Mutating a minibinder against a hemerythrin domain-containing protein

The target was a hemerythrin domain-containing protein from Neisseriaceae: MKRHPALQDFSREHHTALSLANRIRKQPQADHQADIERHRDELLQHFDAEEQQFLPYWPQLPIALQQRFAAEHAELRRLLAQTPADAAQLAELLTAHVRFEERELFNAIQDLLPPAATS

The starting binder: QKLTITYSEDISEEEKKIIKKLAKEALRILREELPKKKKARLKSKDVTVEAARVEIDGNVYLVLLFFAKDEKGKEIMAFLALRLN

In silico complex, binder last:
């Protein structure tokens, strides 16, 4: 299914997030602190942008989606601020969160978005 | 400044006390941080909070969803989660 244009940048950014999580998962005993720090601001900006983009549609989403989105963003922010990093927990939650967004949240939001302008 | 809190049914009276304190403190922090990060200010009235217990991967959270408007009337969403376990 083609992602609505309003969500395409978020889905592209999800590939970068999953790549980080996969690097952590493949070498769980390695020190990932520098890799996580390199991605922290990008991930925080991604969360901020999603919150602002979804705001007009937020009251129309099922409450369970709102609650999970909020809790996972808050927990991810906490994990990203943690020093030293808990890389395993970050990788696990980041992966679960991307799956939640791509499989559930973005589908619900797309049903509320106006049709793409052209075509 | 009006802070209206709605609680889900599974929230205990003890948890409501915690939520009220968190909401007031978080609102103060939000007013401080919003101009720095998003270049906006909360309109001083009519902030609502929807509070719920949420379980994710065995962890239980009190989730607070803040709904407010900035000084230009634009809607602002913010949230806070507190892990209980």
């Amino acid at each position: 299914m083609k992602r609505h244009p309003a969500l395409q940048d978020f889905s592209r950014e999800h590939h970068t997030a999953l790549s980080l999580a996969n690097r952590i998962r493949k070498q769980p005993q390695a020190d990932h602190q520098a890799d996580i720090e390199r991605h922290r601001d990008e991930l925080l900006q991604h969360f901020d942008a999603e919150e602002q983009q979804f705001l007009p549609y937020w009251p129309q989403l099922p409450i369970a989606l709102q609650q999970r989105f909020a809790a996972e963003h808050a927990e991810l922010r906490r994990l990203l601020a943690q020093t030293p990093a808990d890389a395993a927990q970050l990788a696990e939650l980041l992966t679960a969160h991307v799956r939640f967004e791509e499989r559930e949240l973005f589908n619900a939001i797309q049903d509320l978005l106006p049709p793409a302008a052209t075509s | 400044q009006k802070l209206t809190i709605t609680y889900s049914e599974d929230i205990s009276e003890e948890e409501k006390k915690i939520i009220k304190k968190l909401a007031k403190e978080a609102l103060r922090i939000l007013r401080e941080e919003l101009p720095k990060k998003k270049k906006a200010r909360l309109k001083s009235k009519d902030v609502t909070v929807e509070a719920a217990r949420v379980e994710i991967d065995g962890n239980v959270y009190l989730v607070l969803l803040f709904f407010a408007k900035d000084e230009k009337g634009k809607e602002i969403m913010a949230f806070l989660a507190l892990r209980l376990n």

All structures and effects on binding here were inferred by computation, not observed.

Step 1. Valine in place of the binder's Ile56, on strand 2, scored far above the starting design and became the incumbent. Isoleucine had only grazed the target's Arg68, Ala71 and Glu72, whereas valine packed against Ala71, Glu72, Glu75 and Leu93. The binder shifted, its Asn59 gaining a hydrogen bond to target Glu75 as its Arg83 lost a salt bridge there. Shedding one carbon may have let the strand settle closer.

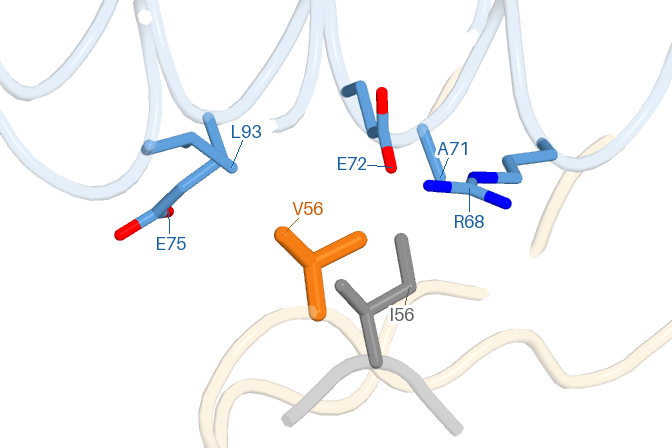
Valine in place of Ile56 near target Arg68, Ala71, Glu72, Glu75 and Leu93, with the old side chain gray, the new orange and target residues blue. Each close-up shows one of several predicted models, with close polar atoms joined by dashes; the text goes by what most predictions agree on, which may be fewer bonds.

Step 2. Lysine in place of Glu33, isoleucine in place of Val56 and alanine in place of Leu64 left the binder far less likely to bind, by the model. Position 56 traded its four target partners for Arg68 alone, and the shifted binder lost Asn59's hydrogen bond. Lys33 only brushed target Glu51, and position 64 made no steady contact either way. Undoing step 1 was a plausible cause, though not an isolated one.

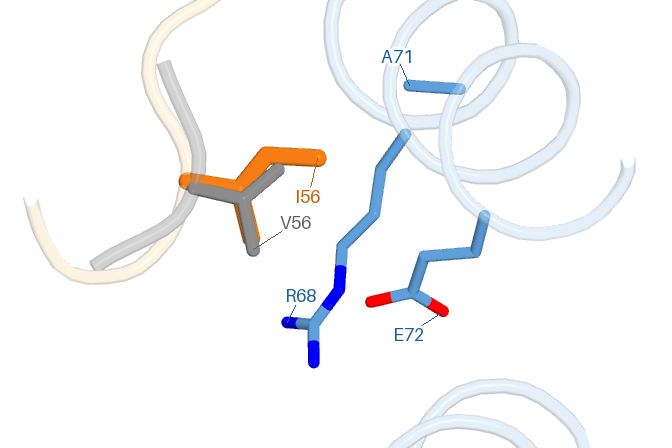
Isoleucine in place of Val56 near target Arg68, Ala71 and Glu72, with the old binder overlaid on the new pose.

Step 3. A variant with valine in place of Ala52, methionine in place of Asp57 and methionine in place of Phe79 scored far below the incumbent. It could not be placed reliably on the target. Ala52 had rested on target Gln67, Asp57 had skimmed Gln89 and Leu93, and Phe79 had lain against Glu51, Phe69 and Ala70. Losing that broad aromatic ring may have mattered most.

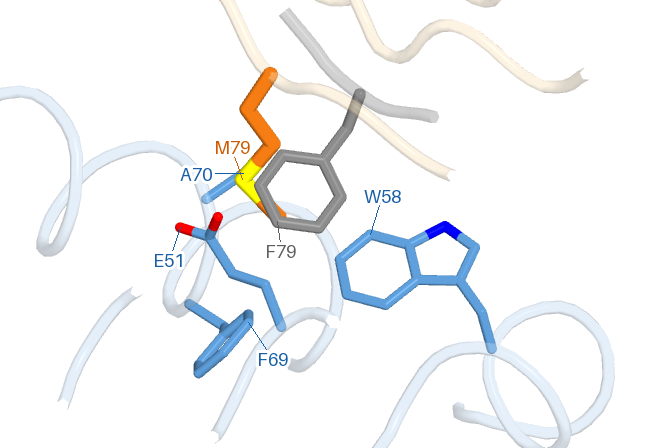
Methionine in place of Phe79 beside target Glu51, Trp58, Phe69 and Ala70.

Step 4. Threonine in place of Val54, isoleucine in place of Val63 and asparagine in place of Arg83 together made binding far less likely, by the model. No dependable pose emerged. Both valines had packed against the target's Gln67 and Ala71, while Arg83 had lain against its similarly charged Arg78. Threonine's hydroxyl might have suited that nonpolar packing poorly, but the three effects could not be separated.

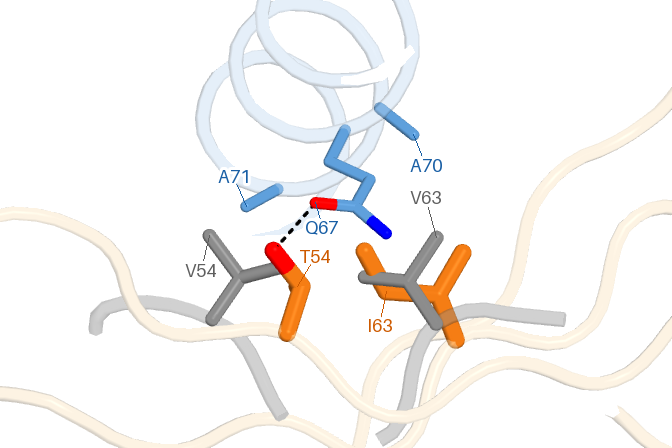
Isoleucine in place of Val63 and threonine in place of Val54 near target Gln67, Ala70 and Ala71.

Step 5. With tyrosine in place of Asn59 and leucine in place of Ile76, the design scored far below the incumbent. Tyr59 still leaned on target Glu75 but lacked asparagine's hydrogen bond. Leu76 newly reached the target's Leu55 and Trp58, while the binder's Glu50 and Val63 lost target Ile63 and Gln67, respectively. The added hydrophobic contact apparently did not offset these losses.

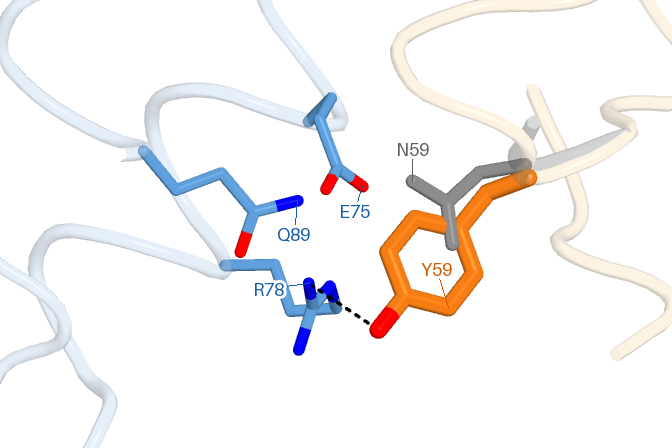
Tyrosine in place of Asn59 near target Glu75, Arg78 and Gln89.

Step 6. Valine in place of Ala52, paired with phenylalanine in place of Leu65, was far less likely to bind, by the model. Position 52 kept its contact with target Gln67, while position 65, on strand 3, moved from Ile63 and Gln66 to Trp58 and Ala70. The pose changed, and the binder's Val54 and Val56 both left target Ala71. The extra bulk at either position may have displaced them.

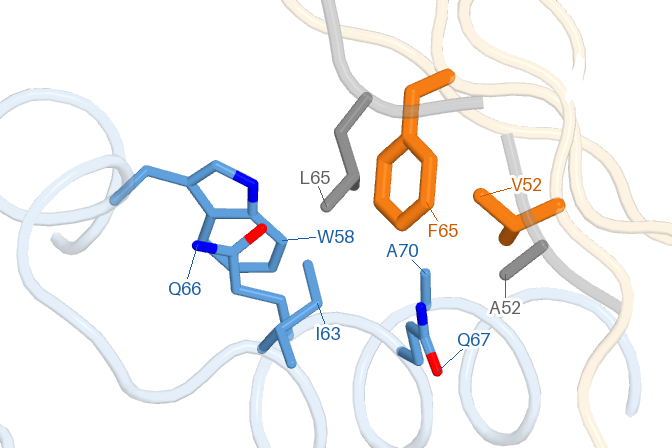
Phenylalanine in place of Leu65 and valine in place of Ala52 near target Trp58, Ile63, Gln66, Gln67 and Ala70.

Step 7. Tryptophan in place of Ala81, on strand 4, scored far below the incumbent. Alanine had lightly touched the target's Ala70 and Ala74, and the variant had no trustworthy pose. There was probably too little room against this helix for a large, rigid indole.

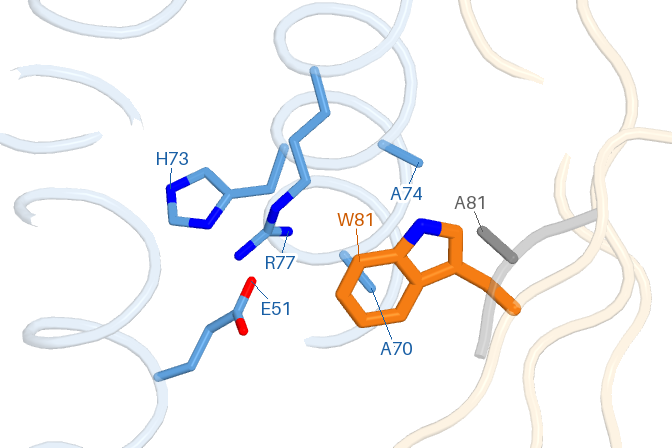
Tryptophan in place of Ala81 near target Glu51, Ala70, His73, Ala74 and Arg77.

Step 8. Lysine in place of Glu33, this time alone, made binding far less likely, by the model. The glutamate, on the binder's first helix, had no steady target partner, yet reversing its charge left the pose uncertain. The contacts did not explain this.

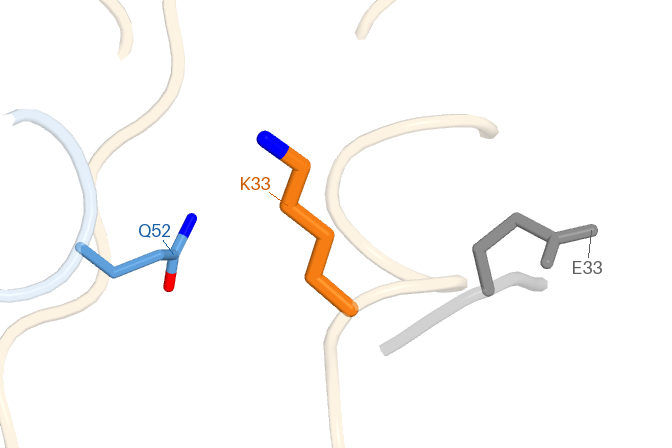
Lysine in place of Glu33 near target Gln52, with the variant overlaid on the earlier pose.

Step 9. The combination of methionine in place of Tyr61 and lysine in place of Arg83 scored far below the incumbent. Its placement was unreliable. Tyr61 had covered the target's Ala71, Ala74 and Glu75 and hydrogen-bonded to that glutamate, which methionine has no hydroxyl to do. Lysine preserved the positive charge that had faced target Arg78, making the tyrosine's loss the likelier cause.

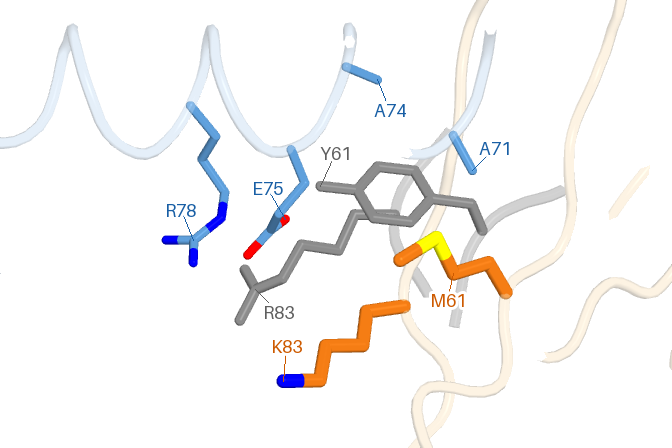
Methionine in place of Tyr61 and lysine in place of Arg83 near target Ala71, Ala74, Glu75 and Arg78.

Step 10. Arginine in place of Lys37 was far less likely to bind, by the model. This loop lysine had made no lasting target contact and arginine kept its charge, so the variant's lack of a reliable pose had no evident explanation.

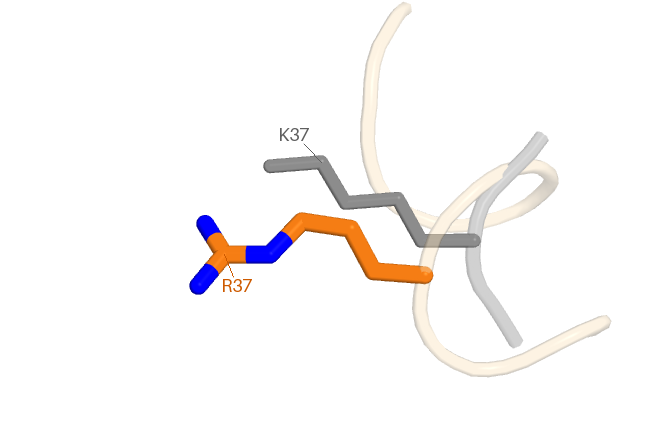
Arginine in place of Lys37, overlaid on the earlier pose, with no target residue close enough to draw.

Step 11. Tyrosine in place of Lys38 scored about level with the incumbent and was not kept. From the same loop, lysine had grazed target Leu55, while tyrosine packed against both Gln52 and Leu55. More contact here brought no predicted advantage.

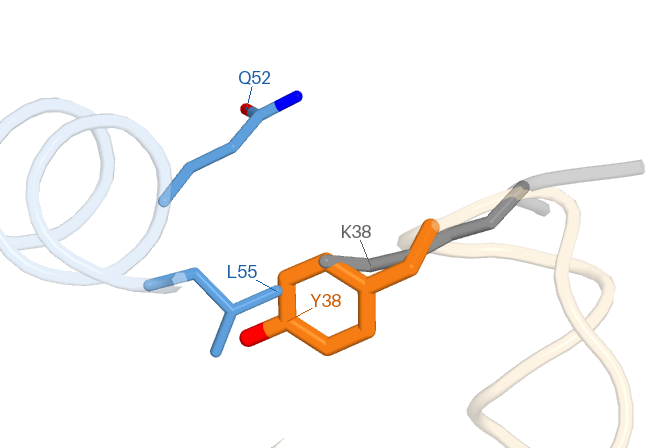
Tyrosine in place of Lys38 beside target Gln52 and Leu55.

Step 12. Glutamine in place of Tyr61 scored far below the incumbent. As in step 9, no convincing pose remained, but now only one residue had changed. Glutamine can donate hydrogen bonds, so the two results suggested that the flat ring over the target's Ala71, Ala74 and Glu75 mattered.

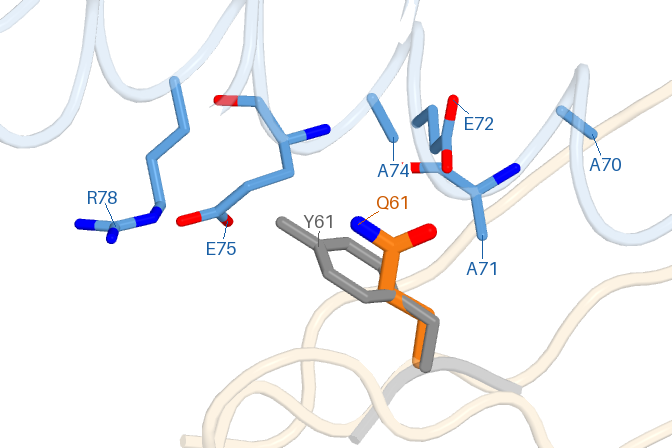
Glutamine in place of Tyr61 near target Ala70, Ala71, Glu72, Ala74, Glu75 and Arg78, overlaid on the earlier pose.

Step 13. Arginine in place of Lys37, arginine in place of Asn59 and glutamine in place of the binder's Glu75 made binding more likely, by the model, and all three entered the incumbent. Position 59 exchanged its hydrogen bond to target Glu75 for a salt bridge with Glu72. Gln75, whose predecessor had grazed target Pro59, packed on Leu55, and Arg37 just reached Asp48. In the shifted pose, the binder's Val56 moved from target Ala71 to Arg68, which also formed a salt bridge with binder Asp57. A more positive binder may have suited this acidic surface, though the Arg37 mutation alone had scored far lower.

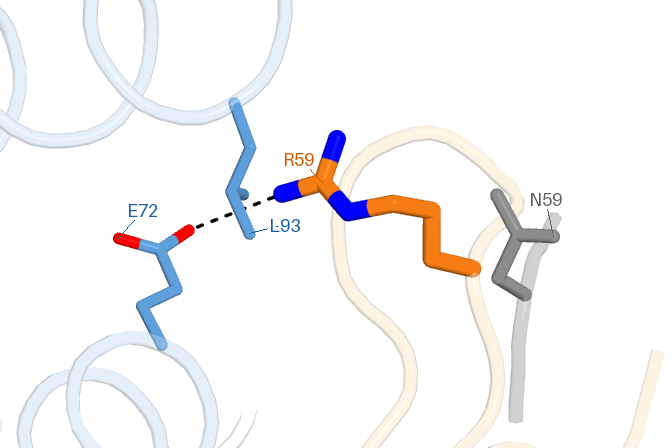
Arginine in place of Asn59 near target Glu72 and Leu93, with the old binder overlaid on the new pose.

Step 14. Tryptophan in place of Arg59 with asparagine in place of Val63 scored far below the new incumbent. The salt bridge to target Glu72 vanished, and tryptophan found no steady partner. Asn63 held target Ala71 but lost Ala70, perhaps because a polar amide is a poor match for methyl groups. Either change could have been responsible.

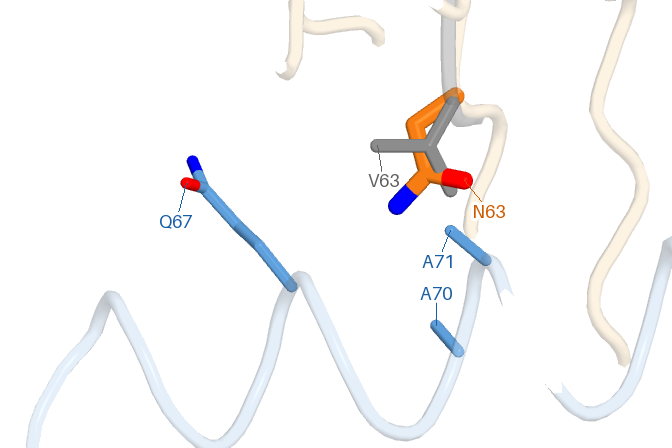
Asparagine in place of Val63 near target Gln67, Ala70 and Ala71.

Step 15. Given tyrosine in place of Lys38 and tyrosine in place of Arg83, the design was far less likely to bind, by the model. Lys38 had skimmed the target's Asp48 and Glu51, and Arg83 its Glu75 and Gln89; the tyrosines packed on Gln52 and Arg78 instead. Both salt bridges from step 13 disappeared, and binder Asp57 approached target Glu72, acid against acid. Removing two positive charges near acidic residues may have contributed.

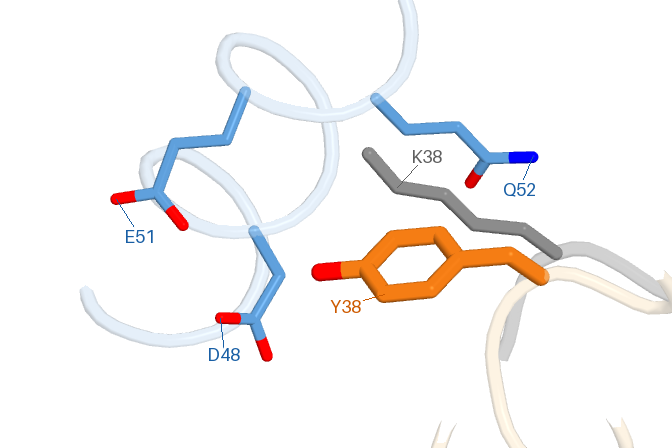
Tyrosine in place of Lys38 near target Asp48, Glu51 and Gln52, with the old binder overlaid on the new pose.

Step 16. Leucine in place of Val63 left the design about as likely to bind, by the model, so valine stayed. Leucine kept the target's Ala70 and Ala71 and added Gln67. However, the binder's Ala52, Leu65 and Met77 each lost a contact and its Asp57 neared target Glu72, so gains and losses may have cancelled.

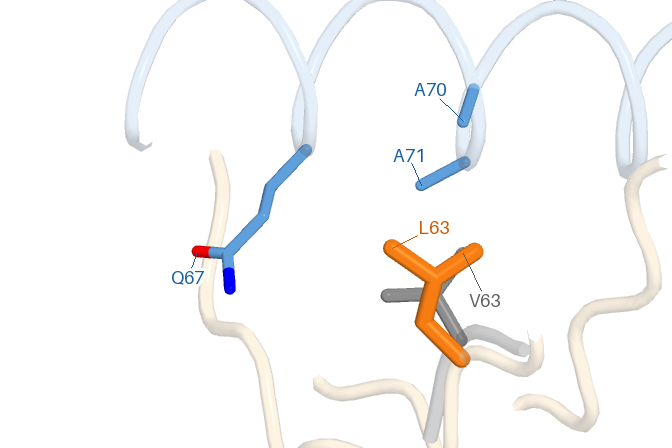
Leucine in place of Val63 beside target Gln67, Ala70 and Ala71.

Step 17. Lysine in place of Glu33 with methionine in place of Leu65 scored above the incumbent, and both were kept. Where glutamate had made no steady contact, Lys33 formed salt bridges with the target's Asp48 and Glu51, despite Arg77 nearby. Flexible Met65 retained leucine's contacts with target Trp58 and Ala70 and added Gln66, though binder Asp57 lost its salt bridge and Met77 left target Glu51. Given step 8, the lysine's value probably depended on the mutations made in step 13, on Met65, or on both.

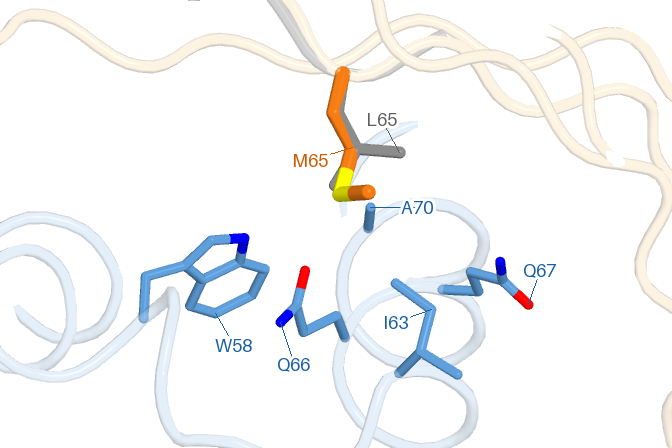
Methionine in place of Leu65 near target Trp58, Ile63, Gln66, Gln67 and Ala70.

The best design combined the mutations of steps 1, 13 and 17, scored far above the start and had a confidently predicted interface: QKLTITYSEDISEEEKKIIKKLAKEALRILREKLPKRKKARLKSKDVTVEAARVEVDGRVYLVLMFFAKDEKGKQIMAFLALRLN

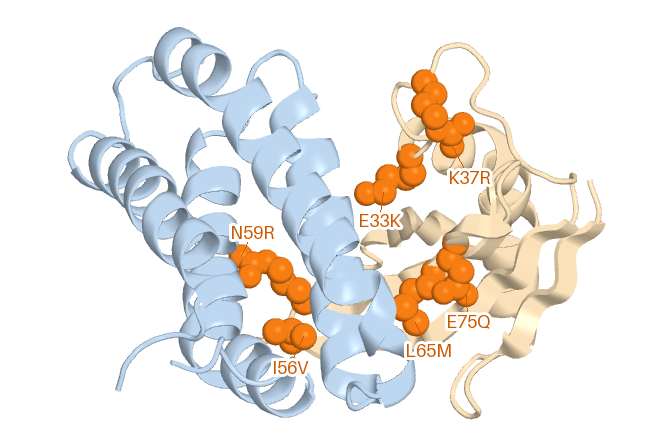
The final complex, target pale blue and binder pale orange, with side chains that differ from the start as orange spheres.

The predictions favored largely nonpolar binder strands lying against the target's helices. Met65, Phe67, Met77 and Phe79 gathered around target Trp58, with Phe79 also reaching Glu51, Phe69, Ala70 and His73. Along the target's stretch from Gln67 to Ala74, the favored binder residues were compact: alanine at 52 and 81, valine at 54 and 56, and valine or leucine at 63. Tyr61 supplied an aromatic ring over target Ala71 and Glu75. Positive residues at 33 and 59, facing the target's Asp48, Glu51 and Glu72, and a neutral glutamine at 75 beside its Leu55, were favored only in combination with other mutations.

The clearest things to avoid, by the model, were isoleucine at 56, a bulky residue at 81 and loss of the ring at 61. Added aromatics never raised the score, and lysine at 33 and arginine at 37 were each disfavored when introduced alone.